A nanobody for one face of the Algoriphagus universal stress protein

The surface this binder covers is a mixed one: the side of a helix, an exposed strand beside it, and the loops at their ends, with greasy patches set among many charged side chains. The target is the universal stress protein from Algoriphagus, possibly only one domain of it, and the binder is a nanobody of 125 residues. Both chains are numbered sequentially from their first residue, so the binder numbers do not follow an antibody scheme.

Target: MYQKIALAIAFSPRIEALISETKRLVELFESELILIHVGKKTDELVQKLEGLVENAQLPKDRTKIIWKEGKPGKMILEACRDEKVDLLVAGALKMKVF
Starting nanobody: QVQLVESGGGSVQAGGSLRLSCAASGSISRIDTMGWFRQAPGKEREGVAALGLLGGRTYYADSVKGRFTVSLDNAKNTVYLQMNSLKPEDTALYYCAAVNAILFGQFRPENYNYWGQGTQVTVSA

Here is the predicted structure of the unmutated complex.
């Protein structure tokens, strides 16, 4: 059903819970997972997000991170279009079907 | 758009060395990951080496660890694959690939958006 699931993600206290809840969807549909983050890209923040992915035991071979800078809403939708995302999950598990 | 052009392929005897180059041009400022793949006749395309451009982390297939080295020349926007101690089993068409994403599956071709045309490497016994 959903071949490509995106999770729009920010560094917040709930980041691990959002990743874990999205993992259940990825496993249910056997999807590719795209993490979209909008913010300044630094080596330290990239390593932090990589660590979160590793610790969440996501299906690494089907998981990638797209890092954008700019206005979050615009950049998230641009990434979804470029990647042909089927389902976008955002904060509080709000979903958009494409 | 990103264009990738490989060069440096050729024929060499077993035990020899070659250095492949992958020159990137176009909208390259957003590239996060570059990789090297190869495909031998009758086989599926397989990952060989990869490089994360932020931080410079390198990844190698087990079959090439210790023999192959991937590196980046930022001034020339070129990624290199130094191949030492070549074996007949390394004979293949070698491709450079790139993507605007940080990968965890560095050796999955499906994770890469941009591809070169390939350069042939032939290693004779």
């Amino acid at each position: 059903m959903y071949q490509k699931i995106a999770l729009a993600i920010a560094f917040s206290p709930r980041i691990e819970a959002l990743i874990s809840e999205t993992k259940r969807l990825v496993e249910l549909f056997e999807s590719e997972l795209i993490l979209i983050h909008v913010g300044k890209k630094t080596d330290e923040l990239v390593q932090k997000l990589e660590g979160l992915v590793e610790n969440a035991q996501l299906p690494k071979d089907r998981t990638k991170i797209i890092w954008k800078e700019g206005k979050p809403g615009k950049m998230i939708l641009e990434a979804c279009r470029d990647e042909k995302v089927d389902l976008l999950v955002a904060g509080a598990l709000k979903m958009k079907v494409f | 758009q990103v264009q990738l052009v490989e060069s440096g392929g050729g024929s060499v005897q077993a035990g020899g060395s070659l250095r492949l180059s992958c020159a990137a041009s176009g909208s390259i400022s957003r590239i996060d990951t570059m990789g090297w793949f190869r495909q031998a006749p009758g086989k599926e395309r397989e990952g060989v080496a990869a490089l994360g451009l932020l931080g410079g982390r390198t990844y190698y297939a087990d079959s090439v660890k210790g023999r192959f080295t991937v590196s980046l020349d930022n001034a020339k926007n070129t990624v290199y694959l130094q191949m030492n101690s070549l074996k007949p089993e390394d004979t293949a068409l070698y491709y450079c690939a790139a993507v605007n994403a940080i990968l965890f599956g560095q050796f999955r071709p499906e994770n890469y958006n941009y591809w070169g045309q390939g350069t042939q490497v032939t290693v004779s016994a």

On the target, the helix offers D43, V46, E50 and V53, and the strand runs from T63 to K68. K41 and T42 lie in one loop, K60, D61 and R62 in another, and E32 sits on a separate strand. The starting binder meets this surface mostly with its third loop, CDR3. There I102 lies against V46, E50 and I65, F104 covers E50, V53, K60, T63 and I65, and R108 forms a salt bridge with E32 while also contacting D61. A101 and L103 rest on K64. CDR2 adds L54, against K41, D43 and V46, and CDR1 adds D32, which pairs with K41. R30 is close to K68, a like charge. The structures and the verdicts on binding are both computed, and no experiment stands behind either.

The first mutant changes one CDR3 residue. I102A: predicted to be a much worse binder than the starting design. The binder's I102 touches V46, E50 and I65 and shares a backbone hydrogen bond with I65. Alanine keeps that bond but loses all the side-chain contact. The likely reason is lost bulk, since a methyl group is too small to cover this greasy patch. The starting design remains the running best.

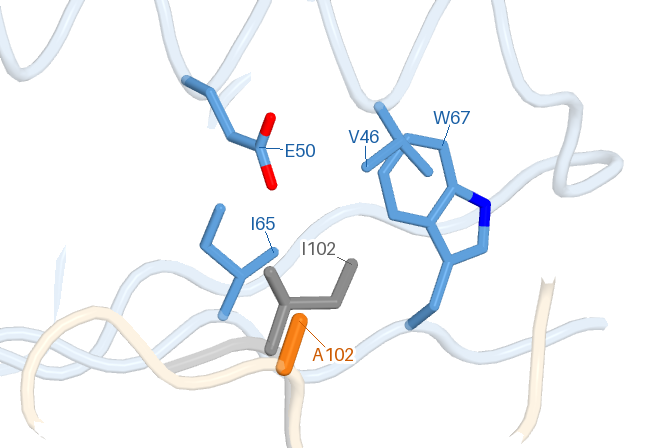
The I102A change, with the old side chain in gray, the new one in orange and target residues V46, E50, I65 and W67 in blue. Only one of the repeated predictions is pictured each time, with dashes for its possible hydrogen bonds; the description keeps to bonds found in a majority of the models.

The next mutant carries three changes, L54K in CDR2 and A101W and R108N in CDR3. The L54K/A101W/R108N substitution is predicted to reduce affinity for the target sharply, and it is set aside. In the running best, L54 rests on K41, D43 and V46, A101 on K64, and R108 pairs with E32 and hydrogen-bonds to the backbone of D61. The model cannot place the mutant reliably, so its new contacts are unknown. Losing the positive charge at 108 may contribute, but the three changes cannot be told apart.

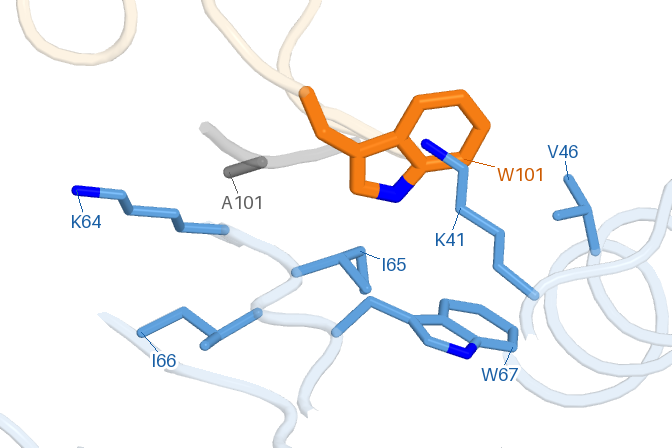
The A101W change, drawn with target residues K41, V46, K64, I65, I66 and W67.

F104E is a single change in the middle of CDR3. Binding of this binder to the target, given F104E, is predicted to drop a long way below the running best. F104 has the broadest contact of any binder residue here, reaching E50, V53, K60, T63 and I65. With glutamate the modelled complex is no longer dependable. A plausible reading is that a charged side chain is a poor replacement for an aromatic ring against V53 and I65. F104 stays.

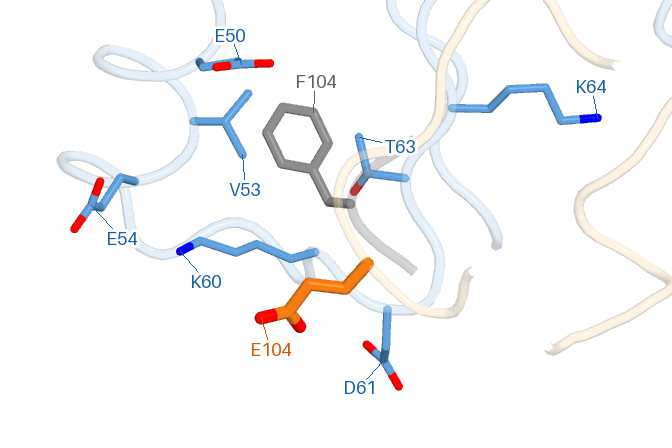
The F104E change, drawn with target residues E50, V53, E54, K60, D61, T63 and K64.

R57L moves to the edge of CDR2. R57L: predicted to be a worse binder, plainly though not drastically so. The binder's R57 makes only slight contact with the target's E50, and leucine makes no lasting contact at all. The loss probably reflects the missing positive charge near an acidic residue, although so light a contact explains the result only in part. The running best keeps its arginine.

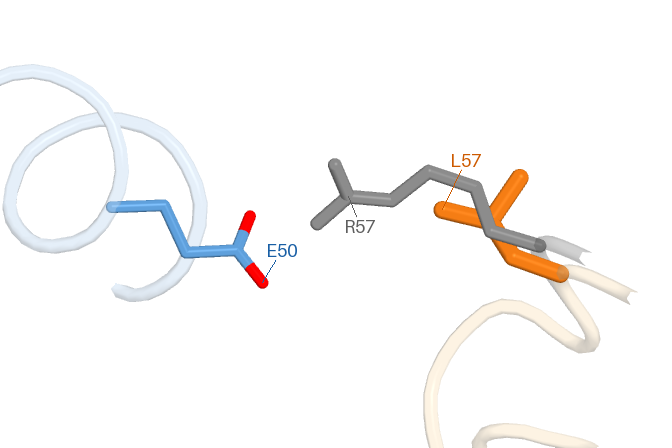
The R57L change, drawn with target residue E50.

G55N, I102L and L103W come together, one in CDR2 and two side by side in CDR3. The G55N/I102L/L103W substitution is predicted to reduce affinity for the target by a wide margin. Before the changes, G55 just reaches D43, I102 covers V46, E50 and I65, and L103 sits on K64. Afterward the predicted arrangement is too uncertain to read. Tryptophan is much larger than leucine and may be hard to fit at 103, but nothing here separates it from its two companions. None of the three is kept.

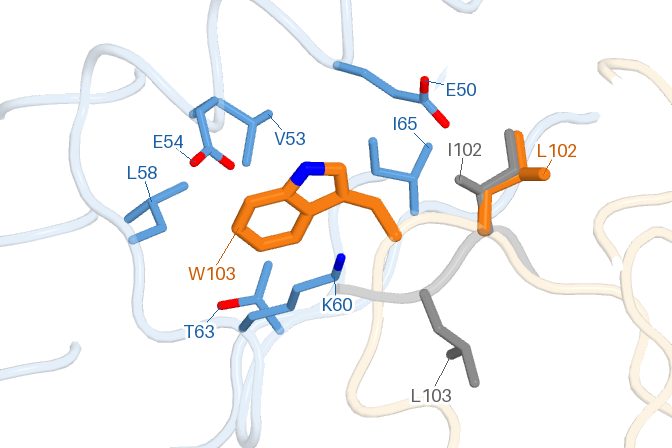
The L103W and I102L changes, drawn with target residues E50, V53, E54, L58, K60, T63 and I65.

Another triple mutant combines G55R, L103Y and F104N. Binding of this binder to the target, given G55R/L103Y/F104N, is predicted to fall far below the running best. The change at 104 replaces the ring that lies over E50, V53, K60, T63 and I65 with a short polar side chain, a likely source of trouble given the greasy part of that contact. G55R and L103Y alter the neighborhoods of D43 and K64 at the same time, and the model settles on no trustworthy complex, so the blame stays shared. The running best is unchanged.

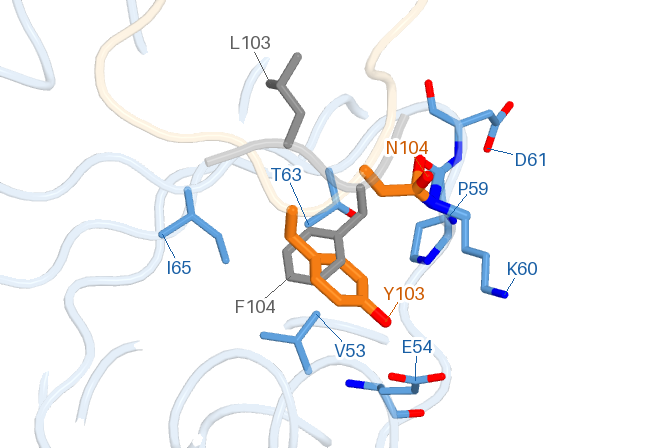
The F104N and L103Y changes, drawn with target residues V53, E54, P59, K60, D61, T63 and I65.

D32P, N100L and R108E touch CDR1 and both halves of CDR3. D32P/N100L/R108E: predicted to be a far worse binder. D32 holds K41 through a salt bridge, N100 is only marginally in contact with I66, and R108 pairs with E32. Two of the changes therefore remove charges that have partners, and R108E puts an acid where the target is itself acidic. Charge repulsion is a reasonable inference, but the mutant has no reliable predicted pose and the three effects are not separated. All three changes are dropped.

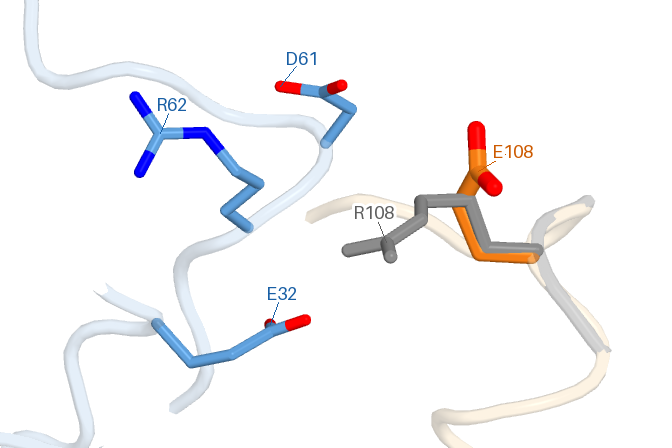
The R108E change, with the variant laid onto the earlier design's pose, drawn with target residues E32, D61 and R62.

R57S returns to the edge of CDR2 with a small polar residue. The R57S substitution is predicted to reduce affinity for the target, by a plain rather than a large amount. Serine has no steady contact with the target, so the slight touch on E50 is gone, while the neighboring L54 gains contact with T42. That gain evidently does not compensate. Both leucine and serine lack arginine's positive charge, which may be what E50 favors. R57 remains in the running best.

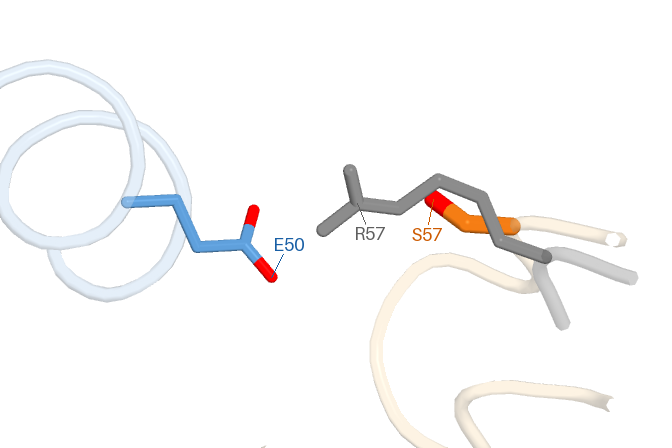
The R57S change, drawn with target residue E50.

The next mutant joins G55L, R57S and F104I. Binding of this binder to the target, given G55L/R57S/F104I, is predicted to drop steeply. R57S alone already costs something, though less than this. F104I keeps a greasy side chain but gives up the aromatic ring, and that may account for some of the remainder. With no dependable model of the mutant, its contacts cannot settle the matter, and G55L cannot be judged from this result. The running best stands.

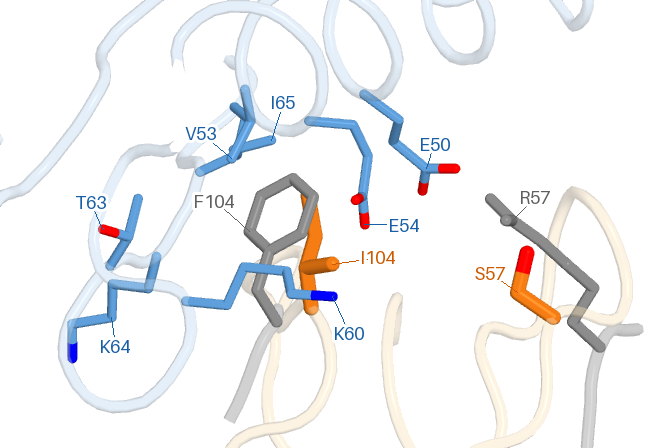
The F104I and R57S changes, drawn with target residues E50, V53, E54, K60, T63, K64 and I65.

I102V trims the CDR3 isoleucine by a single carbon. I102V: predicted to be a far worse binder. Valine still touches V46 and I65 and keeps the backbone hydrogen bond with I65, but it no longer reaches E50. R30 also moves out of range of K68, which removes an unfavorable pairing without rescuing the design. As with alanine, less bulk at 102 is the simplest explanation, though the size of the penalty is surprising for so small a cut. I102 is retained.

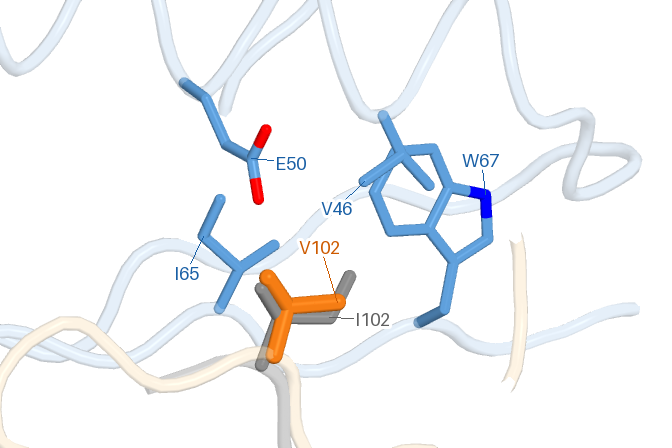
The I102V change, drawn with target residues V46, E50, I65 and W67.

R108Y tests the far end of CDR3 with no other change. The R108Y substitution is predicted to reduce affinity for the target severely. Tyrosine still lies against D61, but the salt bridge with E32 and the hydrogen bond to the D61 backbone are gone. Meanwhile F104 picks up contact with E54 and K64. The extra contact does not make up for the loss, which suggests that the positive charge at 108 matters more than contact alone. The running best keeps R108.

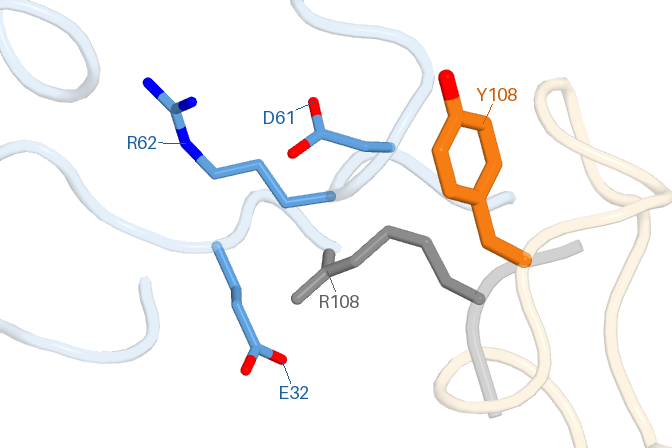
The R108Y change, drawn with target residues E32, D61 and R62.

L103N, F104Y and G105L replace three consecutive CDR3 residues. Binding of this binder to the target, given L103N/F104Y/G105L, is predicted to fall far short of the running best. L103 rests on K64, F104 covers the helix and strand, and G105 shares a backbone hydrogen bond with K60. Tyrosine keeps the ring at 104, so loss of aromaticity cannot be the cause. Leucine's added bulk at 105 may disturb the loop, but the predicted pose is too unsure to show it. The changes go no further.

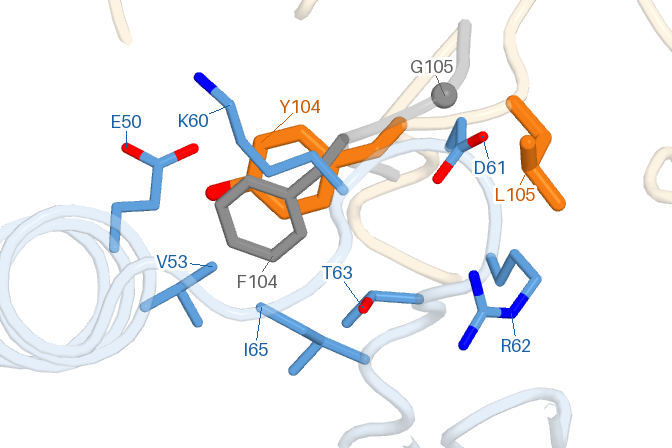
The F104Y and G105L changes, drawn with target residues E50, V53, K60, D61, R62, T63 and I65.

R30A, R57I and L103N spread across all three loops. R30A/R57I/L103N: predicted to be a much worse binder. R30 lies near the like-charged K68, R57 near E50, and L103 on K64. Isoleucine at 57 again removes the positive charge, in line with the earlier losses there, and asparagine at 103 gives up greasy surface. The model offers no firm placement, so the individual shares remain unknown. The running best is still the starting design.

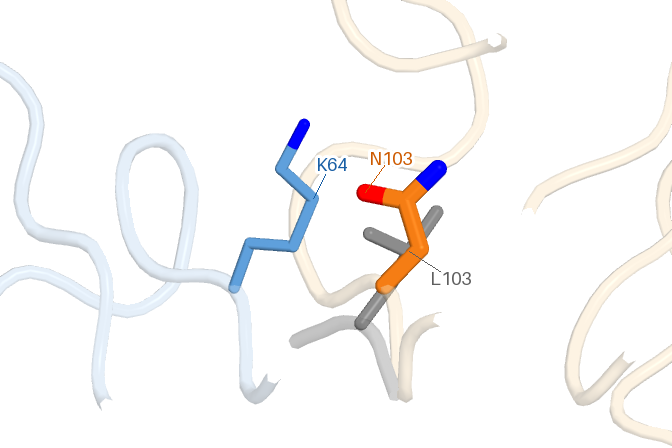
The L103N change, drawn with target residue K64.

G55L now stands alone in CDR2. The G55L substitution is predicted to enhance affinity for the target, a clear improvement on the starting design. Glycine has no side chain and only grazes D43; leucine lies against D43 and Q47 on the target's helix. L54 gives up its own contact with D43 but keeps K41 and V46. The added greasy surface is the likely benefit. G55L is carried forward, and the design containing it becomes the running best.

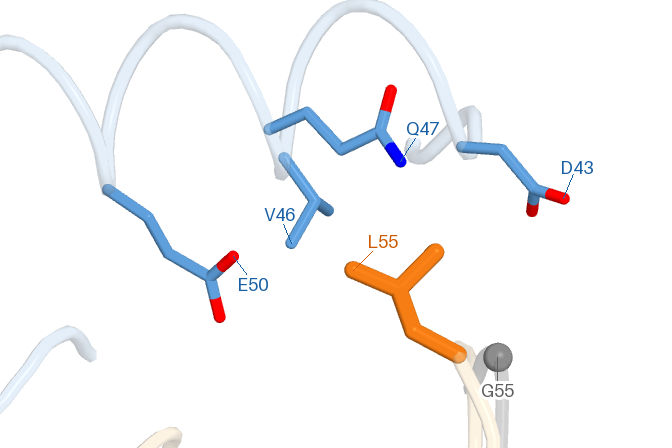
The G55L change, drawn with target residues D43, V46, Q47 and E50.

On that new background come R30L, F104I and R108L. Binding of this binder to the target, given R30L/F104I/R108L, is predicted to drop far below the running best. Leucine at 108 cannot form the salt bridge with E32, which fits the earlier loss with tyrosine. F104I removes the ring again, and R30L removes a charge near K68. The pose is unreliable and the changes are entangled, so this only adds to the suspicion around 104 and 108. L55 stays, and these three do not.

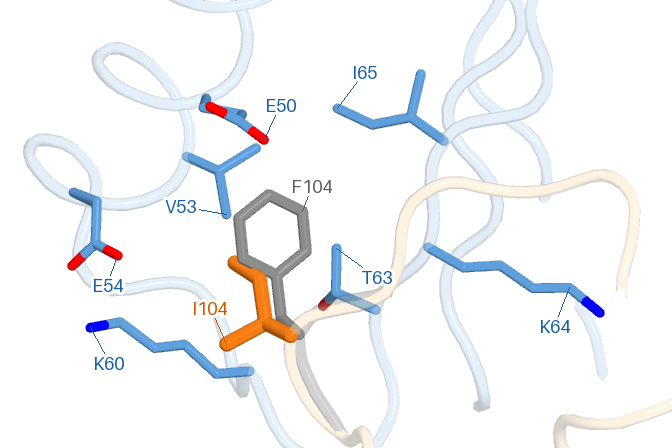
The F104I change, with the variant laid onto the earlier design's pose, drawn with target residues E50, V53, E54, K60, T63, K64 and I65.

G105S makes a small change in CDR3. G105S: no real change in predicted binding. The backbone hydrogen bond between G105 and K60 disappears, and the serine makes contact with D61 instead. The new contact may roughly offset the lost bond. With nothing gained, the running best keeps glycine here.

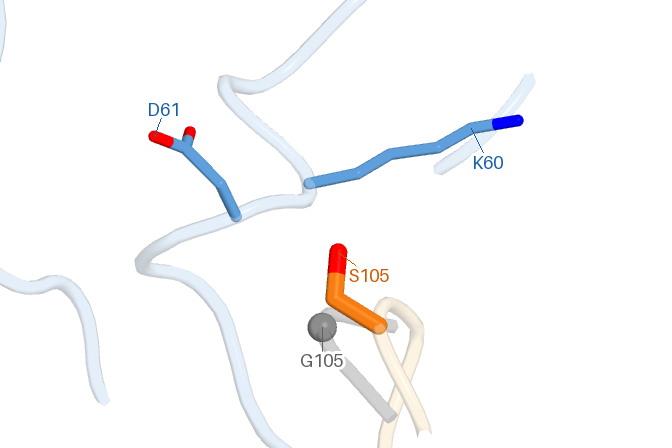
The G105S change, drawn with target residues K60 and D61.

L54Y, L55A and I102M are made together, so the leucine just gained at 55 gives way to alanine. The L54Y/L55A/I102M substitution is predicted to enhance affinity for the target, a clear step beyond the running best. Y54 keeps its contact with K41 and V46 and adds hydrogen bonds to both the backbone and the side chain of D43. A55 has no steady contact, so what L55 had on D43 and Q47 is lost. M102 keeps the backbone bond with I65 and now lies against K41, V46 and W67. Elsewhere N113 gains a hydrogen bond to E83, while R108 loses its bond to the D61 backbone. Tyrosine's ability to combine greasy and polar contact probably helps, but the gain belongs to the trio. All three changes are carried forward.

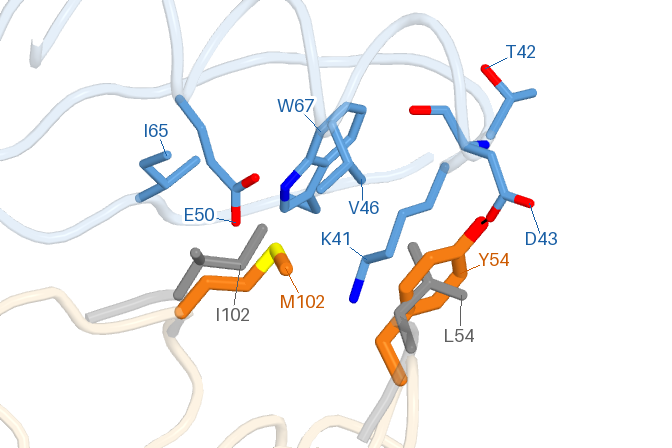
The I102M and L54Y changes, drawn with target residues K41, T42, D43, V46, E50, I65 and W67.

This last mutant is the best design overall, and it differs from the starting nanobody at three positions: L54Y, G55A and I102M.

Final nanobody: QVQLVESGGGSVQAGGSLRLSCAASGSISRIDTMGWFRQAPGKEREGVAALGLYAGRTYYADSVKGRFTVSLDNAKNTVYLQMNSLKPEDTALYYCAAVNAMLFGQFRPENYNYWGQGTQVTVSA

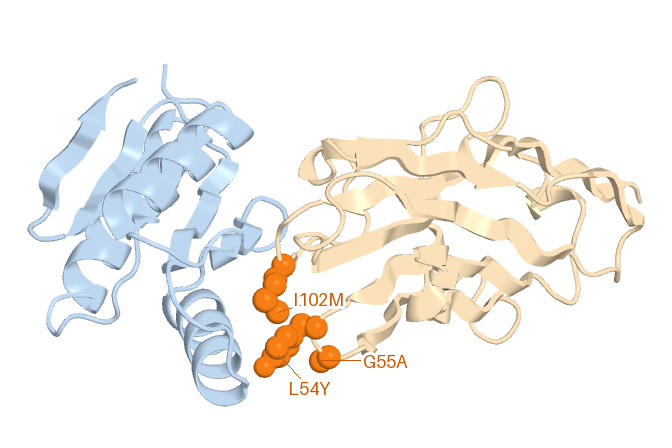
The whole final complex, with the target in pale blue, the binder in pale orange and the side chains that differ from the start as orange spheres.

Taken together, the predictions favor a binder that fills the greasy patches and answers the charges around them. Position 108 calls for a positive charge facing E32 and D61: tyrosine fails badly there alone, and asparagine, glutamate and leucine appear only in failed combinations. Position 104 favors phenylalanine across the helix and strand. Glutamate is a heavy loss by itself, while asparagine, isoleucine and tyrosine are unproven because each came with other changes. Position 102 needs a sizable greasy side chain over V46. Alanine and valine are too small, methionine works within the final trio, and leucine was never tried alone.

In CDR2, the predictions favor arginine at 57, near E50, since both leucine and serine weaken the design. Positions 54 and 55 are best considered as a pair. Leucine at 55 helps beside L54, yet alanine is acceptable once Y54 bonds to D43 and M102 is in place. Glycine at 105 can become serine at no predicted cost. D32, which pairs with K41, and L103, which rests on K64, are sensible to keep, although their replacements were only ever tested in company. In the final model, R30 also pairs with E78, and N111 and N113 add polar contacts with D61, K64 and E83.

What to avoid, on this evidence, is an acid at 104, the loss of the positive charge at 108, and any trimming at 102. Changing several central CDR3 residues at once is also risky, and it teaches little when it fails.